Shaping an antibody Fv against a Sphingomonas head-tail adaptor protein

The binder covered a surface of the Sphingomonas head-tail adaptor protein where valine-rich strands lie beside a loop bearing an arginine, a proline and an aspartate. The site offered nonpolar patches, a few charges and exposed backbone for hydrogen bonding. All structures and binding effects described here were predicted by computer, and none was measured in a laboratory.

Target sequence: MSGAGLAGLLRERVTVSRGDPVRDAQGGVSAVFAPVGTVWAGCVPDGERRWRIAMRPCDVAVGDRIERVAMQLRVVRVLADPRMPDRITLFAEEEP

Starting antibody Fv: VH: EVQLVESGGGLVQPGGSLRLSCAASGFTFSSKFMNWVRQAPGKGLEWVGFIRSKSQGDTTEYSTSVKGRFTISRDNSKNTLYLQMNSLRAEDTAVYYCARTHFGRGMEFWGQGTLVTVSS VL: DIQMTQSPSSLSASVGDRVTITCRASSSIDDLHWYQQKPGKAPKLLIYDVDELESGVPSRFSGSGSGTDYTLTISSLQPEDFATYYCQQDESVIQTFGQGTKLEIK

Binder residues carry H: for the heavy chain or L: for the light chain, target residues have no prefix, and numbering is sequential along each chain.

At the start, H:F103 in CDR-H3 lay against a patch that included V16, V36, V39 and V60. H:F33 in CDR-H1 covered P57, C58 and D59, while H:Q56 in CDR-H2 hydrogen-bonded to the backbone of C58 and V60. L:D30, L:D31 and L:E91 formed salt bridges with R56. This Fv was the first working design, the one on which new designs were built and against which they were judged.

The first design combined H:R52Y with H:G104V and was expected to be a much weaker binder. H:R52 in CDR-H2 had hydrogen-bonded to the backbone of P85, and H:G104 in CDR-H3 had only grazed C58. The new design could not be placed reliably on the target, so a lost bond and crowding at the glycine were only possible explanations.

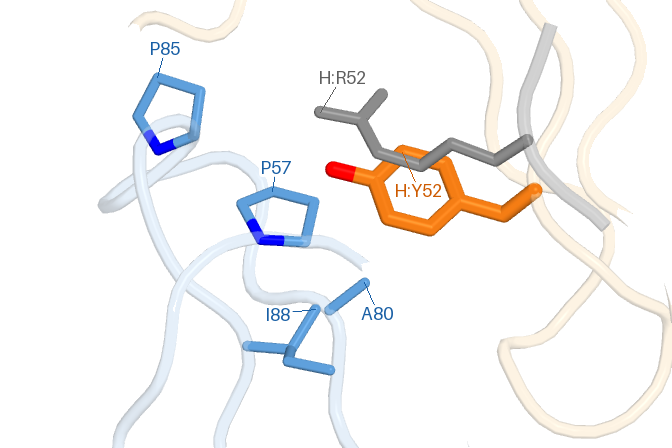
H:R52Y is shown near P57, A80, P85 and I88, with the old side chain gray, the new one orange and target residues blue. Throughout, dashed lines are the polar contacts of just the one model drawn; the text counts only contacts that most of the models share.

Predicted binding also fell sharply with H:Q56W and H:G104W. Tryptophan cannot reproduce the way a glutamine amide both donates and accepts hydrogen bonds, and it needs far more room than glycine. Either change could have been responsible, but no dependable structure emerged to show new contacts.

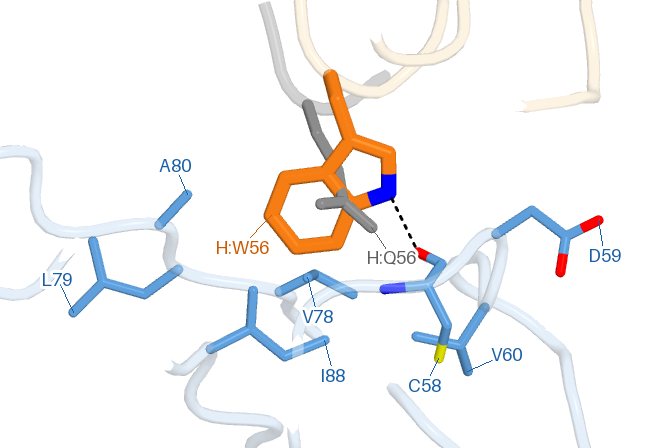
H:Q56W is shown with C58, V60, V78 and A80.

Together, H:S31E and H:H102G were predicted to be harmless but no improvement, and the working design stayed. H:E31 brushed D59, as the serine had. Glycine gave up the histidine's packing and hydrogen bond at V36, while contacts elsewhere were both gained and lost. The histidine therefore appeared dispensable.

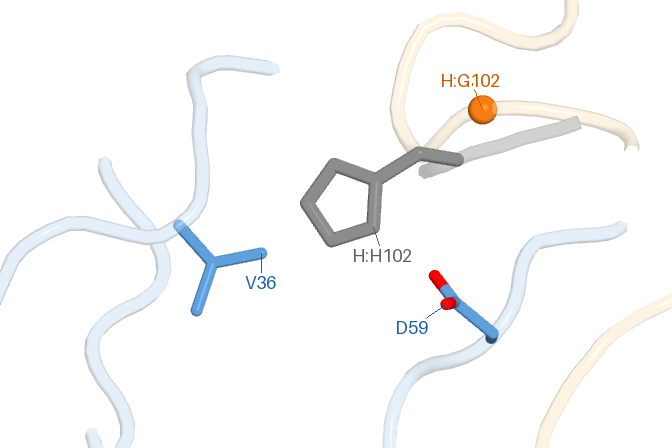
H:H102G is shown beside V36 and D59.

The pairing of H:H102R with L:E91H was expected to enhance affinity, and both replacements entered the working design. In CDR-L3, L:H91 kept the glutamate's packing and backbone hydrogen bond with R56, and exchanged the salt bridge for another hydrogen bond. H:R102 made no lasting contact. Elsewhere, H:Q56 gained packing against A80 and H:F103 lost its backbone bond to D59. R56 apparently did not need an acid at this position, although neither replacement could be credited alone.

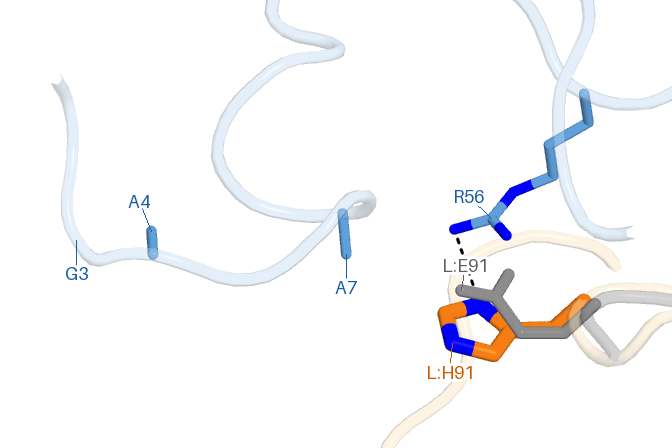
L:E91H is shown with G3, A4, A7 and R56.

H:K32R with H:F33Q was predicted to be very harmful. H:K32 had sat near the like charge of R18, and arginine kept that positive charge, while glutamine removed the ring covering P57, C58 and D59. Aromatic rings pack well against proline, so this loss was a plausible cause, but the new complex was too uncertain to inspect.

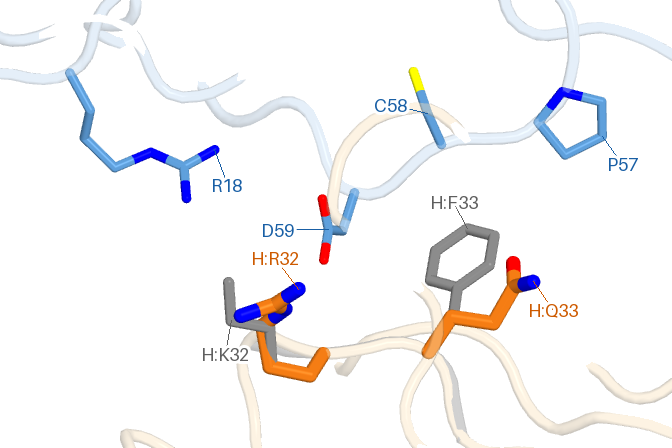
H:F33Q and H:K32R are laid onto the earlier design's pose, near R18, P57, C58 and D59.

A design carrying H:F33M and L:D30G was expected to be a weaker binder. Methionine still lay against P57 and C58, but met D59 through a backbone hydrogen bond instead of packing. Glycine removed a CDR-L1 salt bridge to R56. New contacts elsewhere, including H:F50 against P57, seemingly did not make up for the missing ring and charge.

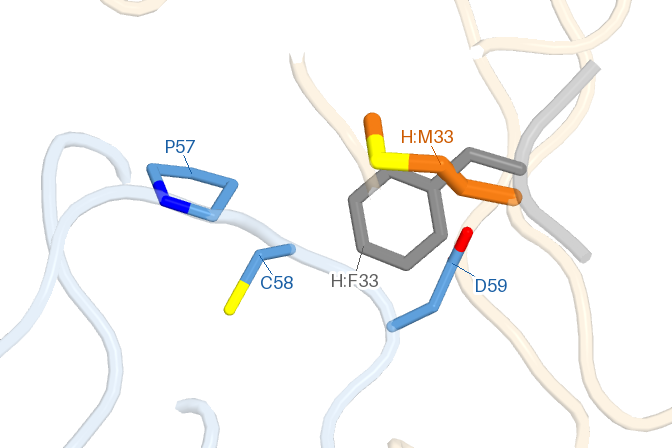
H:F33M is shown against P57, C58 and D59.

With H:F33N and H:F103L, predicted binding was reduced. The small, polar asparagine packed against D59 alone, leaving P57 and C58. Leucine retained V16, V36, G37 and V60 but lost V39, C58 and D59. Thinner coverage of the target loop from both positions probably contributed.

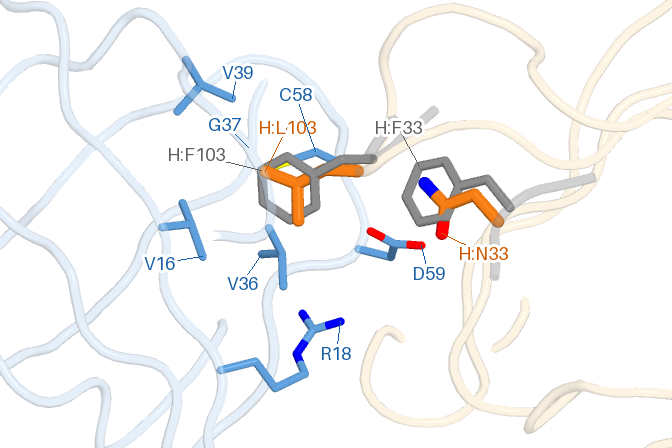
H:F103L and H:F33N are shown with V16, V36, V39, C58 and D59.

H:S55E and H:F103I were jointly predicted to be helpful, and both were carried forward. Where the CDR-H2 serine had made no consistent contact, H:E55 packed against A61 and V62 and hydrogen-bonded to the V62 backbone. Isoleucine gave up G37 and V39 but held V16, V36, C58, D59 and V60, and H:F33 gained a backbone bond to D59. The valine patch thus seemed to accept a branched aliphatic side chain in place of a ring. The gain may have come from the wider grip on the loop.

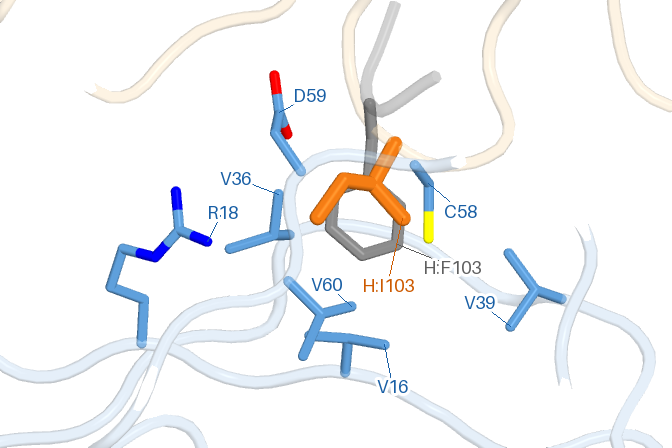
H:F103I is shown among V16, V36, V39, C58, D59 and V60.

Introducing H:R102Y and H:I103N was expected to reduce affinity greatly. Tyrosine, like the arginine before it, hardly reached the target. Asparagine kept only V36 from the isoleucine's broad set of partners, and the H:F33 bond to D59 disappeared. A polar amide is a poor match for clustered valines, which made H:I103N the likelier cause.

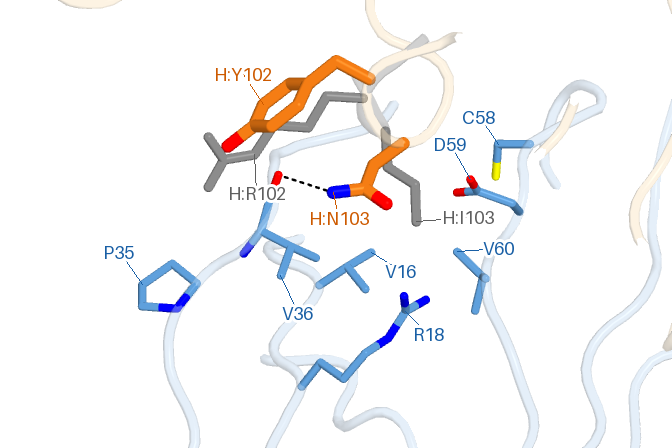
H:I103N and H:R102Y are shown with V16, P35, V36, C58, D59 and V60.

H:S31I and H:G104I gave a design expected to bind more weakly. H:I31 stayed at the fringe, near R18 and D59. H:I104 packed against V16, G37 and V39, but its neighbour H:I103 lost V16 and C58, suggesting that the two isoleucines competed for space. Added contacts, even a salt bridge from H:K32 to D59, did not guarantee a better prediction.

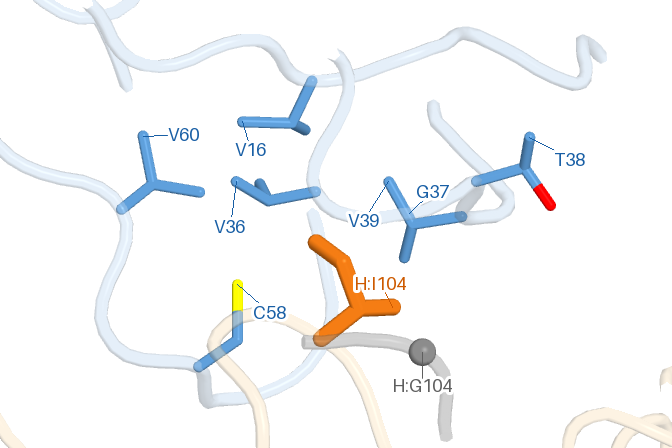
H:G104I is shown near V16, G37, T38 and V39.

Predicted binding was improved by H:T101P together with L:V50T, and both joined the working design. H:P101 only skimmed D59, as the threonine had, and the CDR-L2 position made no sustained contact before or after. Direct contacts did not explain the gain. Proline may have steadied CDR-H3, since the adjacent H:R102 now hydrogen-bonded to the V36 backbone, although L:D30 lost a backbone bond to W40.

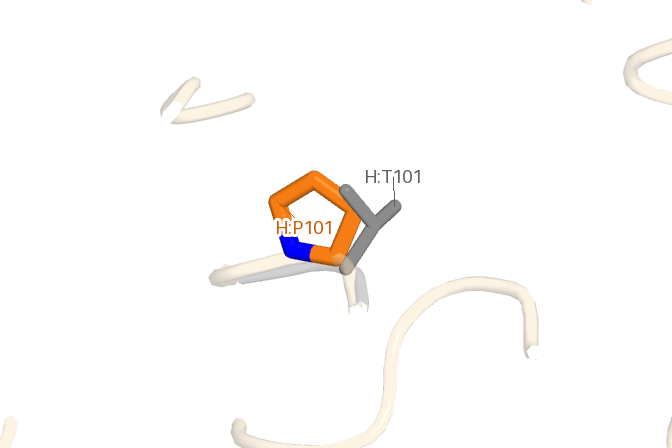
H:T101P is shown with no target residue close enough to be drawn.

The combination of H:P101S and L:D31E was predicted to be harmful. Serine remained in glancing contact with D59, and the light-chain acid shifted its faint contact from W40 to V39. H:I103 lost its packing against V36, which would fit a looser CDR-H3 without proline, though the two replacements were not separated.

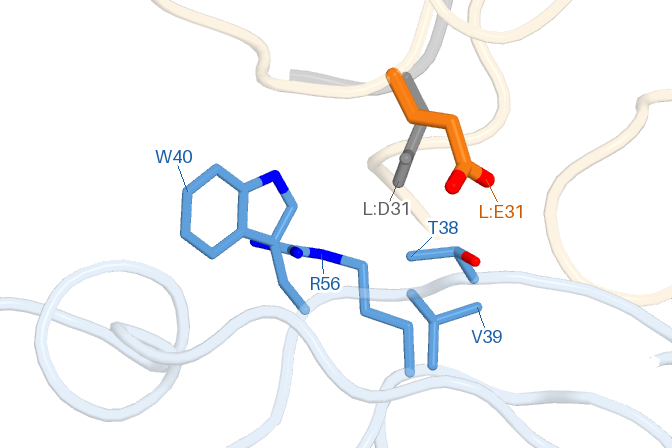
L:D31E is shown near T38, V39, W40 and R56.

A large drop in predicted binding followed H:E55F and H:P101N. Phenylalanine kept none of the glutamate's contacts with A61 and V62, so a more hydrophobic side chain did not ensure packing there. H:N101 had no stable contact either. H:Q56 lost its bond to V60, H:R102 its bond to V36, and H:I103 its packing against C58, suggesting that both CDR-H2 and CDR-H3 had been disturbed.

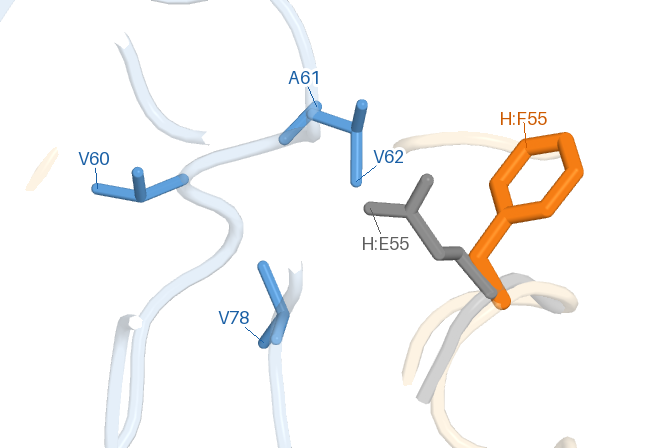
H:E55F is shown with V60, A61, V62 and V78.

The design with H:F50L and H:P101F was expected to be a far weaker binder. The old residues had only lightly touched P57 and D59, respectively, and no trustworthy binding arrangement was found for the new ones. Such slight contacts could not explain the loss, which may have reflected altered support for the binding loops.

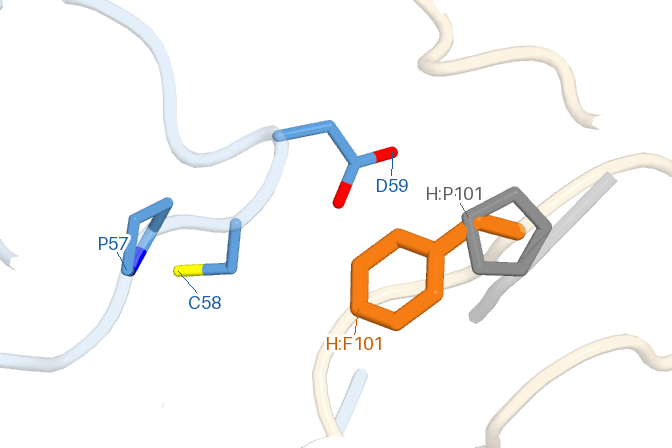
H:P101F is shown near P57, C58 and D59.

H:F33R alongside H:Q56N was predicted to be severely harmful, and the position of the Fv became uncertain. H:F33 had covered P57 through D59, while H:Q56 had bonded to the loop backbone and packed against V78 and A80. Asparagine may have been too short to do the same, and any attraction between arginine and D59 was apparently insufficient.

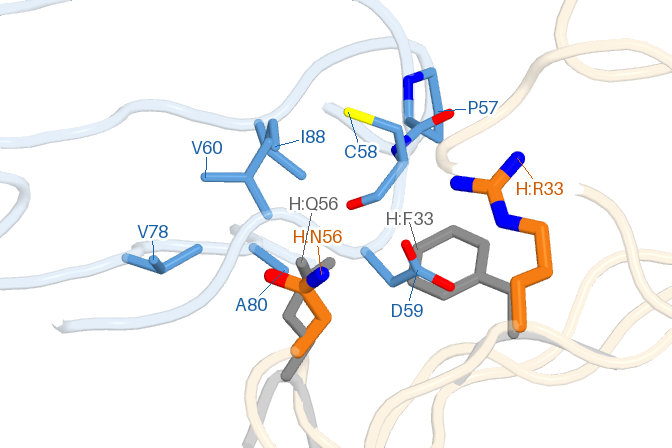
H:Q56N and H:F33R are laid onto the earlier design's pose, near P57, C58, D59, V60, V78 and A80.

H:F33L and L:D30M were expected to reduce affinity substantially. Leucine kept P57 and the backbone bond to D59 but no longer packed against C58 or D59. Methionine retained W40 and reached A7 and L10, at the cost of the R56 salt bridge. H:R102 also lost its bond to V36. As with the earlier pair at these positions, extra packing elsewhere seemed a poor exchange for the ring and the acid.

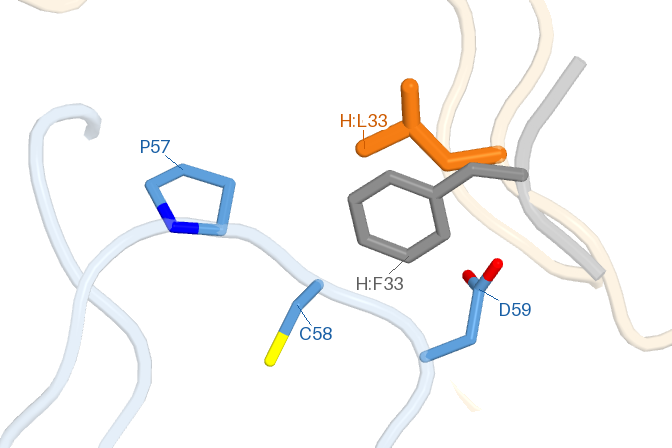
H:F33L is shown against P57, C58 and D59.

The best design overall carried H:S55E, H:T101P, H:H102R, H:F103I, L:V50T and L:E91H. It was expected to be a much stronger binder than the starting Fv, and its interface was modelled with confidence.

Final sequence: VH: EVQLVESGGGLVQPGGSLRLSCAASGFTFSSKFMNWVRQAPGKGLEWVGFIRSKEQGDTTEYSTSVKGRFTISRDNSKNTLYLQMNSLRAEDTAVYYCARPRIGRGMEFWGQGTLVTVSS VL: DIQMTQSPSSLSASVGDRVTITCRASSSIDDLHWYQQKPGKAPKLLIYDTDELESGVPSRFSGSGSGTDYTLTISSLQPEDFATYYCQQDHSVIQTFGQGTKLEIK

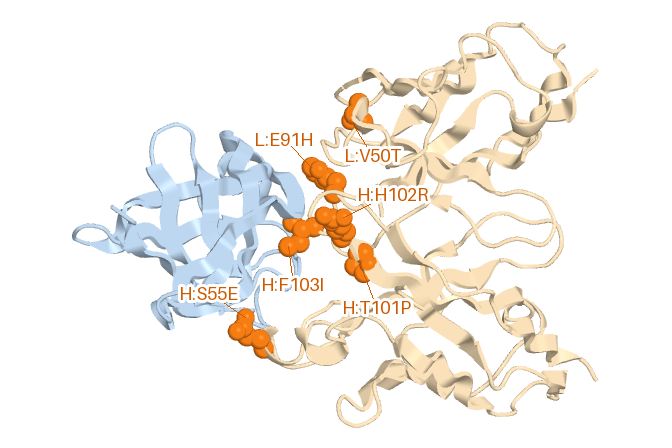
The whole final complex is shown with the target pale blue, the binder pale orange and side chains that differ from the start as orange spheres.

The predictions favored a binder that gripped the target loop from R56 to V62 while covering the neighbouring valines. That meant phenylalanine at H:33 over P57, C58 and D59, glutamine at H:56 and glutamate at H:55 to bond with the loop backbone, and a nonpolar side chain such as isoleucine at H:103. R56 was best served by aspartate at L:30 and a hydrogen-bonding histidine at L:91. The favored design also kept H:R52 against the P85 backbone and the untested salt bridge from L:D49 to R13. Within CDR-H3, the predictions preferred proline at H:101 and glycine at H:104, while H:102 seemed more tolerant.

They disfavored removing the ring at H:33 or the acid at L:30, resizing H:56, placing a polar residue at H:103 and adding bulk at H:104. Because the replacements came in pairs, each preference remained an inference, best supported where different designs pointed the same way, as at H:33, H:101 and H:104.